The target is a sigma factor from Eubacteriales.

Target sequence: MGYSQSALVEGIKNKDVLAYEYMINKYTKTIYCLAYNILCQSLNREDIEECVSDVFLDAWVKINDFDQEKGNFRTWLLILTKCKALIYKRKKVLQMLLLSKD

Starting minibinder sequence: GLEEIEEKLLELREELIDSEYLDLVEDNIEWLEEAKENPEESEPVIDILGIYIEMFERLVEEQNQ

Computed backbone of the complex, before any changes:
Amino acid sequence: MGYSQSALVEGIKNKDVLAYEYMINKYTKTIYCLAYNILCQSLNREDIEECVSDVFLDAWVKINDFDQEKGNFRTWLLILTKCKALIYKRKKVLQMLLLSKD
Amino acid sequence: GLEEIEEKLLELREELIDSEYLDLVEDNIEWLEEAKENPEESEPVIDILGIYIEMFERLVEEQNQ
């Protein structure tokens, strides 16, 4: 049984674990491919998978920031993904700079 | 714009018809159709679709070597 956007968003707002699992199952491939394309020159697979997990956690925590009446949920998730991937990329650059100074 | 991106995705769908990534191309076409219904969000959609399109273009180039 699938979720409409409104049912999925409402389930996540109500902290329904089944809604969260549905979101992960539906969106992991598309989110992983976006994160991979931003991070593959910088980070290994395990770090990229951690980034993807953080995206889903952010969506769970920040769902009340999503404008359900005007927004597209997939677009919101992919914006979160791009933002999180860029944070991971910048964190890796800083880590490499600190190691090189040692 | 969205119309140029749609034309590119449709071409890439044809070129990647036998690829394991065909479903991802089709997924991006579906997303683009959803985005037409929410024109206020088109700028970030265009930005992110560009990233996917660059990926798809690399995949096509790898097929054709």
């Amino acid at each position: 049984m699938g979720y409409s956007q409104s049912a999925l968003v409402e389930g996540i707002k109500n902290k329904d674990v089944l809604a969260y699992e549905y979101m992960i199952n539906k969106y992991t491939k598309t989110i992983y491919c976006l994160a991979y394309n931003i991070l593959c020159q910088s980070l290994n697979r395990e770090d990229i998978e951690e980034c993807v997990s953080d995206v889903f956690l952010d969506a769970w925590v920040k769902i009340n920031d999503f404008d359900q009446e005007k927004g597209n949920f997939r677009t919101w998730l992919l914006i979160l993904t791009k933002c999180k991937a860029l944070i991971y990329k910048r964190k890796k650059v800083l880590q490499m700079l600190l190691l090189s100074k040692d | 714009g969205l119309e140029e991106i749609e034309e590119k995705l449709l071409e890439l769908r044809e070129e990647l018809i036998d690829s394991e990534y065909l479903d991802l191309v089709e997924d991006n076409i579906e997303w683009l159709e959803e985005a037409k219904e929410n024109p206020e969000e088109s700028e970030p959609v265009i930005d992110i679709l560009g990233i996917y399109i660059e990926m798809f273009e690399r995949l096509v180039e790898e097929q054709n070597q």

All the structures and binding effects described here are predicted by computer, and none has been measured in a lab.

The first variant makes the mutation M55F in the binder's third helix, where the methionine rests against the target's N37. Computed binding stays about level. The phenylalanine reaches the target's C33 as well as N37, but that extra contact brings no clear benefit here, so the starting sequence remains the working design.

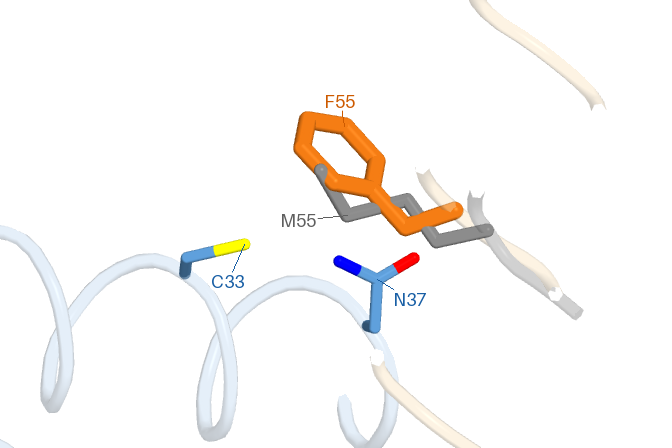
M55F beside target residues C33 and N37, with the old side chain in gray, the new one in orange and the target's residues in blue. In every panel, a dashed line is a polar contact in that particular model; a bond that most other predictions lack is treated as absent in the text.

On the same helix, I48V shortens an isoleucine that nestles against the target's L34, L78 and I79. This variant is a poorer predicted binder. Valine keeps only the contact with L34, which suggests that the missing methyl group is needed to reach across this hydrophobic patch.

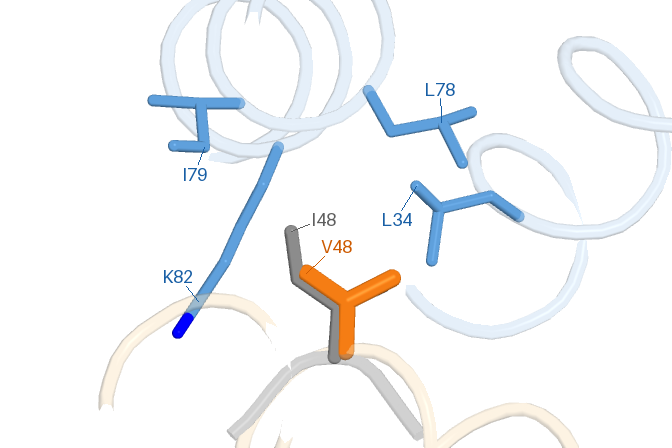
I48V with target residues L34, L78, I79 and K82.

Y52E puts an acidic side chain in place of a third-helix tyrosine that hydrogen bonds to the backbone and side chain of the target's T30 and leans on its L34. Computed binding goes down sharply. The binder can no longer be placed reliably on the target, so there are no new contacts to read. Trading a large ring for a charge beside a nonpolar surface is a plausible cause.

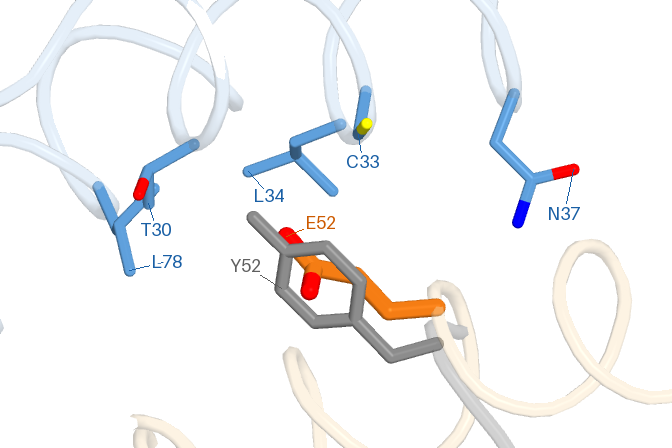
Y52E with target residues T30, C33, L34, N37 and L78.

Near the start of the third helix, E41Q neutralizes a glutamate that lies against the target's G71 and hydrogen bonds to the backbone of N72 in the same loop. Predicted binding hardly changes. Glutamine only grazes the target's K70, so the original loop contacts appear to contribute little.

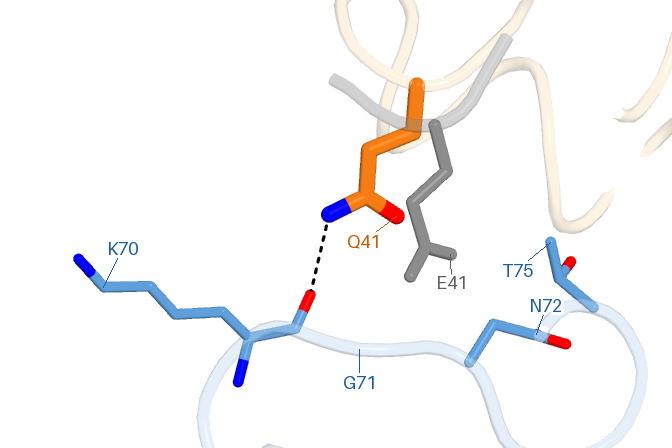
E41Q and the target's K70, G71, N72 and T75.

Next door, E40S replaces a glutamate that just brushes the target's K70. The variant is about equal by the score. Serine has no consistent contact with the target, although the binder's N38 gains a hydrogen bond to the K70 backbone. Position 40 is probably too peripheral to matter much, and the working design stays as it is.

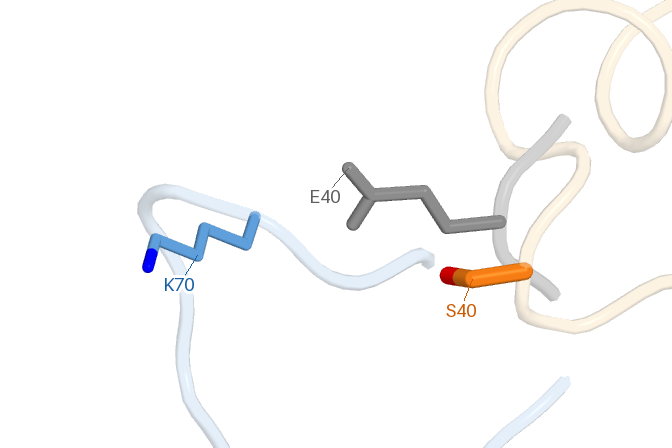
E40S next to the target's K70.

I51D introduces a negative charge midway along the third helix, where the isoleucine sits against the target's L34 and K82. This variant is predicted to bind better and becomes the working design. Aspartate still touches L34, and it adds a salt bridge to K82 and a backbone hydrogen bond with the target's N37. Elsewhere, the binder's E54 gains a hydrogen bond to N37, while its D27 loses one to the target's R74. The likely benefit is that the lysine now has an opposite charge to pair with at this position.

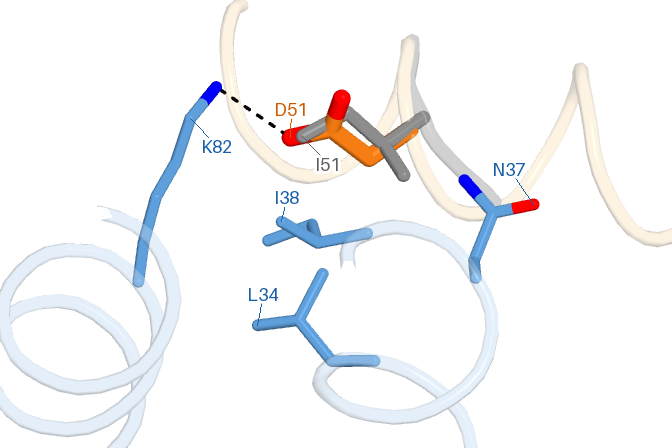
I51D among target residues L34, N37, I38 and K82.

With D51 in place, M55F is tried again, and the methionine it replaces now touches the target's C33 and N37. Computed binding goes up, making I51D+M55F the working design. The ring keeps those contacts and reaches the target's Y36, and the residue forms a backbone hydrogen bond with N37. The binder's Y52 also settles against C33. Since the same mutation is neutral in the starting sequence, D51 may seat the helix in a way that lets the two aromatic side chains meet.

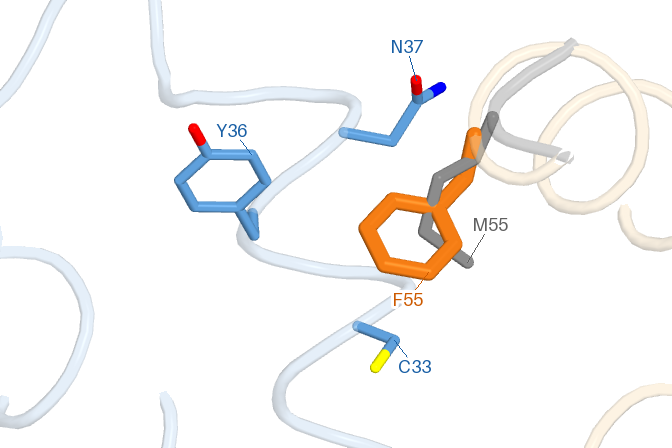
M55F with the target's C33, Y36 and N37.

E41K reverses the charge of a glutamate that, in the working design, only skims the target's loop at K70, G71 and N72. The variant is predicted to bind about as well, and is not kept. Lysine makes a hydrogen bond to the K70 backbone, but with neither glutamine nor lysine making a difference, charge seems unimportant here.

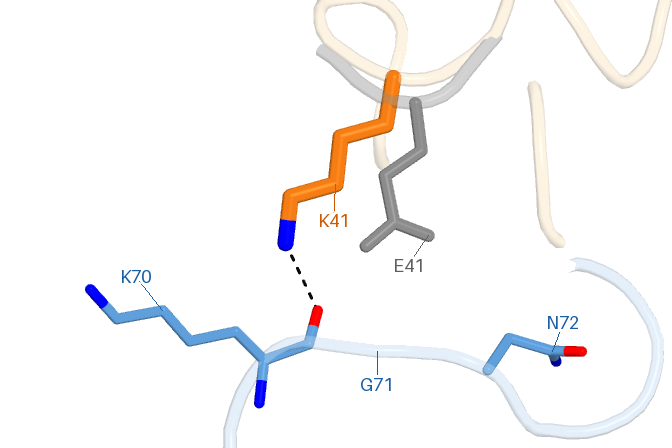
E41K beside target residues K70, G71 and N72.

Y52I swaps in a branched aliphatic side chain for the tyrosine, which now hydrogen bonds to the target's T30 backbone and lies against its C33, L34 and L78. The result is far inferior by the score. Isoleucine touches only L34, and the binder's Y21 loses contact with the target's K29 and C33, although its L24 picks up K29. Hydrophobic character alone apparently cannot replace the tyrosine's reach and hydrogen bond.

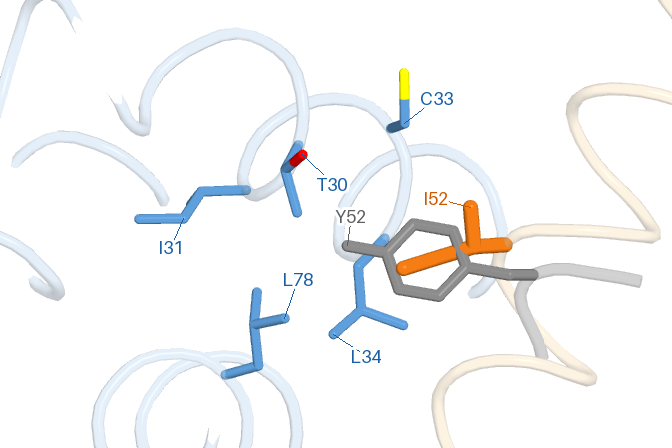
Y52I with target residues T30, I31, C33, L34 and L78.

Y52F removes just the hydroxyl from that tyrosine, the hydrogen bond partner of the target's T30 backbone. This variant is predicted to bind worse. Phenylalanine rests on the target's T30, L34 and L78, but the hydrogen bond and the C33 contact are gone. The loss is smaller than with glutamate or isoleucine, suggesting that ring and hydroxyl both contribute, and Y52 stays.

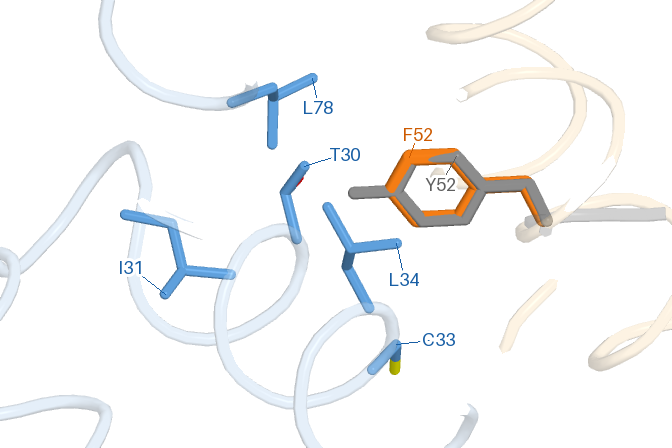
Y52F and the target's T30, I31, C33, L34 and L78.

In the binder's second helix, W31Y changes a tryptophan that covers the target's R74, T75 and L78 and hydrogen bonds to T75. Computed binding goes down. Tyrosine keeps all of these interactions, but its surroundings change: the binder's E34 loses its hydrogen bond to the target's N72, the binder's P44 shifts from the target's I79 to T75, and the binder's I48 parts from the target's L34. The larger tryptophan ring may help hold these neighbors in position.

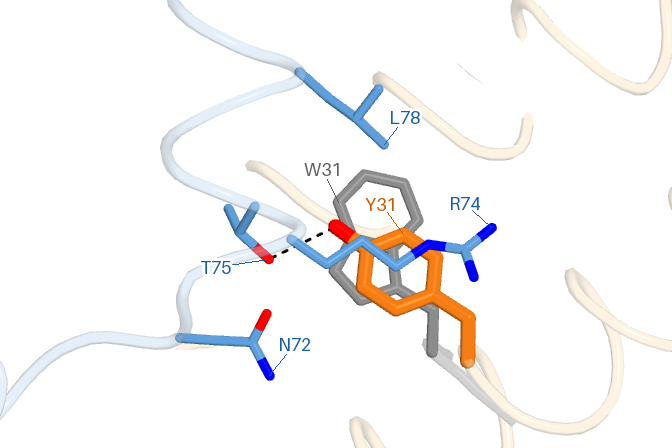
W31Y with target residues N72, R74, T75 and L78.

R58K exchanges one basic residue for another late in the third helix, where the arginine hydrogen bonds to the target's N37. Predicted binding is essentially unchanged. Lysine bonds to N37 too, so either long donor seems adequate, and the working design keeps its arginine.

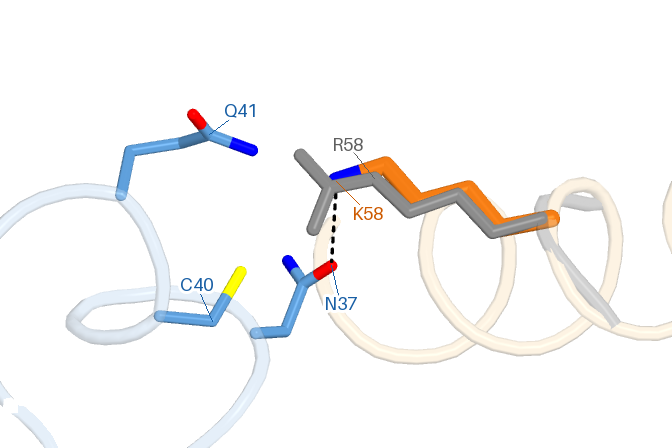
R58K near target residues N37, C40 and Q41.

Y21N places a small polar residue at the start of the second helix, where the tyrosine lies along the target's K29 and C33. The variant is inferior by the score. Asparagine makes only glancing contact with K29. The binder's E20 takes over the K29 salt bridge from its D23, giving up a backbone hydrogen bond to that lysine. This reshuffle probably cannot make up for the surface the ring covered.

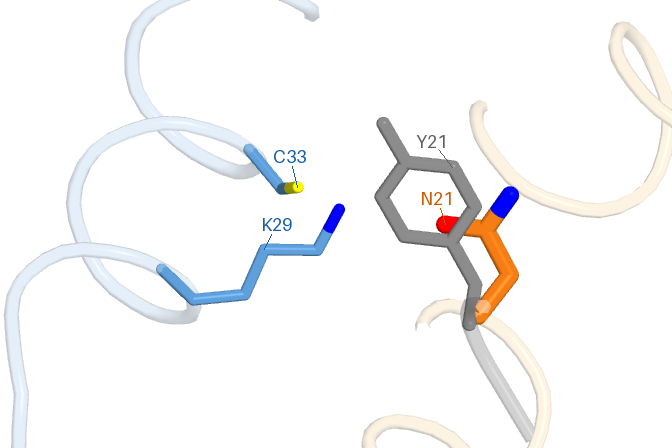
Y21N beside the target's K29 and C33.

Back on the third helix, V45F enlarges a valine that has only faint contact with the target's T75. This is a much poorer predicted binder. Phenylalanine does press against T75, but the binder's N28 loses a hydrogen bond to the target's R74, and its Y52 comes away from the target's C33. One reading is that the ring needs more room than the site offers and pushes the interface out of alignment.

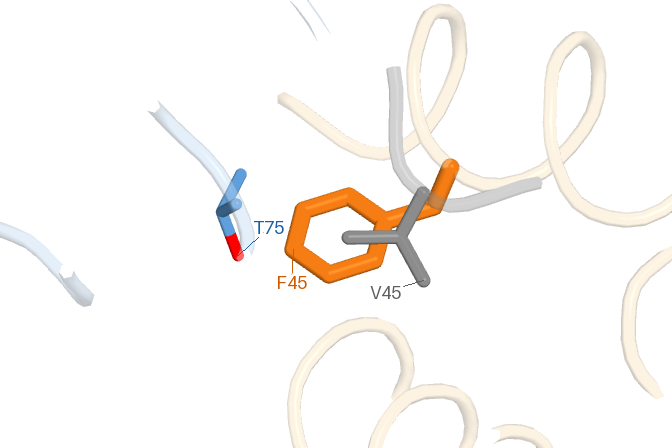
V45F next to target residue T75.

F55I replaces the phenylalanine that contacts the target's C33, Y36 and N37 and has a backbone hydrogen bond with N37. Computed binding falls. Isoleucine still touches C33 and N37 but misses Y36. The backbone hydrogen bonds linking binder positions 51 and 55 to N37 disappear, as does the contact between the binder's Y52 and C33. As with methionine, an aliphatic chain seems to cover this surface less well than a flat ring.

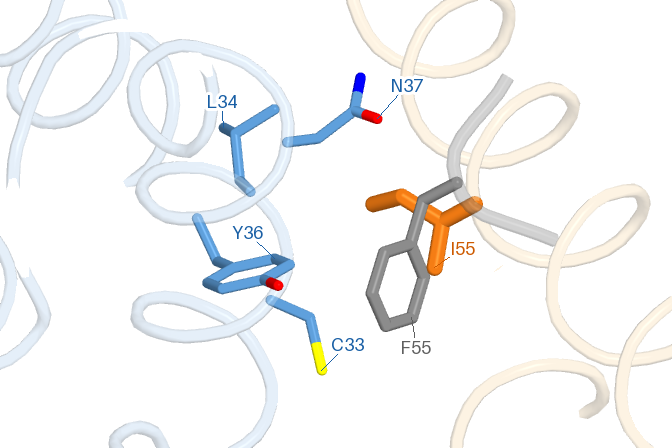
F55I with target residues C33, L34, Y36 and N37.

E54S trims a third-helix glutamate that both touches and hydrogen bonds to the target's N37. By the score, there is little to choose between this variant and the working design, which is retained. Serine scarcely reaches N37, but the binder's D51, F55 and R58 also engage that residue and may make the glutamate redundant.

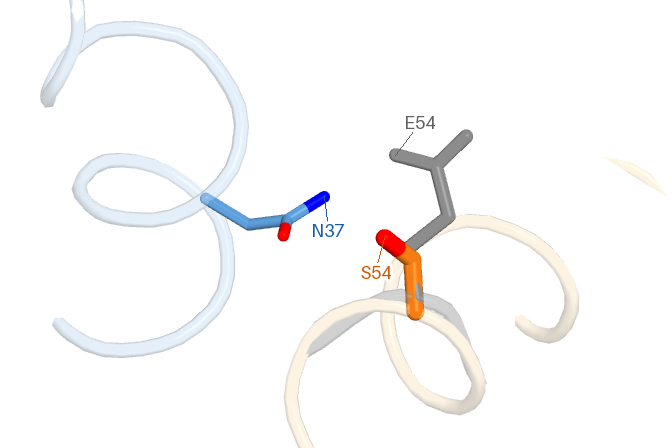
E54S beside the target's N37.

D47V puts a nonpolar residue in place of a third-helix aspartate that forms a salt bridge with the target's K82. Computed binding holds roughly steady, and the mutation is not carried forward. Valine only brushes the lysine. The lost salt bridge may be cheap because the binder's D51 is still there to pair with K82.

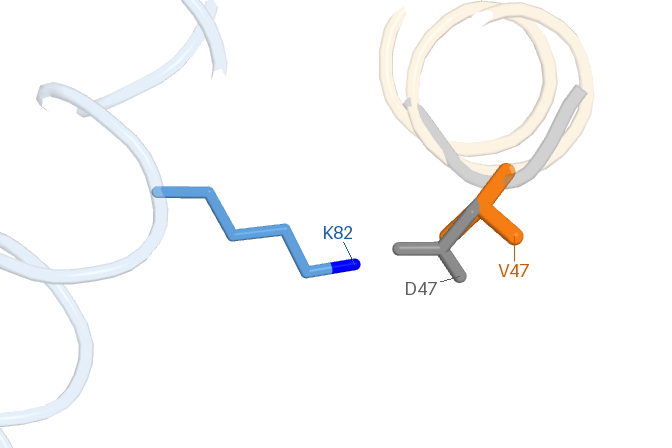
D47V with target residue K82.

D51A cuts back the aspartate that touches the target's L34, pairs with its K82 and has a backbone hydrogen bond with its N37. The variant is predicted to bind worse. Alanine preserves only the backbone bond. Both isoleucine and alanine trail aspartate here, which points to the value of the charge, though alanine also gives up the L34 contact.

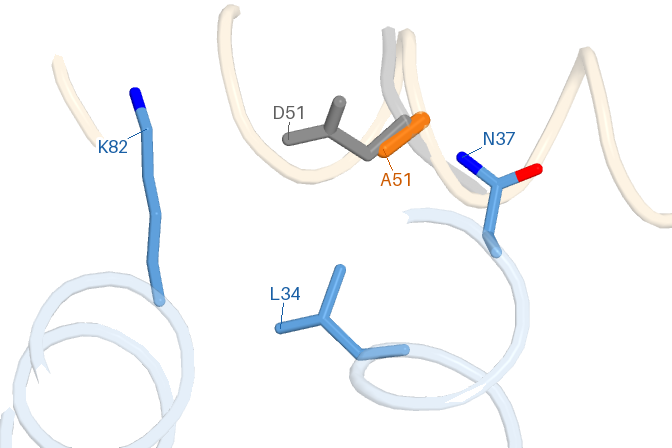
D51A and target residues L34, N37 and K82.

The best design overall is I51D+M55F. It is a far better predicted binder than the starting sequence, and its interface is modelled with confidence.

Final sequence: GLEEIEEKLLELREELIDSEYLDLVEDNIEWLEEAKENPEESEPVIDILGDYIEFFERLVEEQNQ

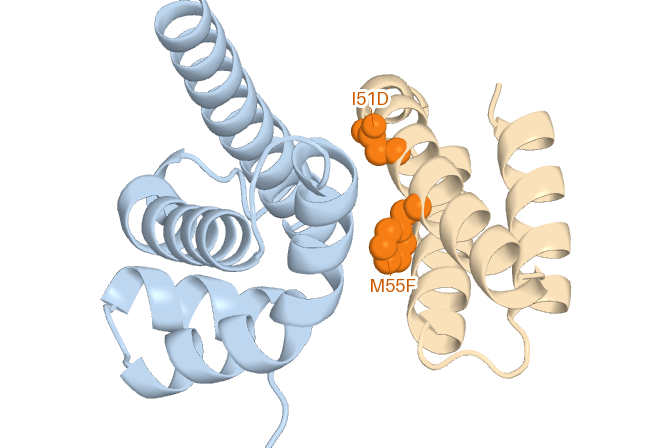
The whole final complex, with the target in pale blue, the binder in pale orange and the side chains that differ from the start as orange spheres.

For this target, the predictions favor a binder that covers the helical surface around C33, L34, L78 and I79 with large, well-fitted side chains. On the binder's third helix, that means isoleucine at 48 to span the hydrophobic patch and tyrosine at 52 to supply both a ring and a hydrogen bond to the target's T30 backbone. On the second helix, it means tyrosine at 21 and tryptophan at 31. Binder position 51 does best with aspartate facing the target's K82, and once that is present, position 55 does best with a phenylalanine that reaches the target's Y36.

Binder positions 40, 41, 47, 54 and 58 each tolerate the mutations tried, even where a hydrogen bond or salt bridge is lost. The predictions argue against shrinking the side chains at 21, 31, 48, 51 and 55 or dropping the hydroxyl at 52. They argue most strongly against removing the ring at 52 and against putting a bulky ring in place of the small valine at 45.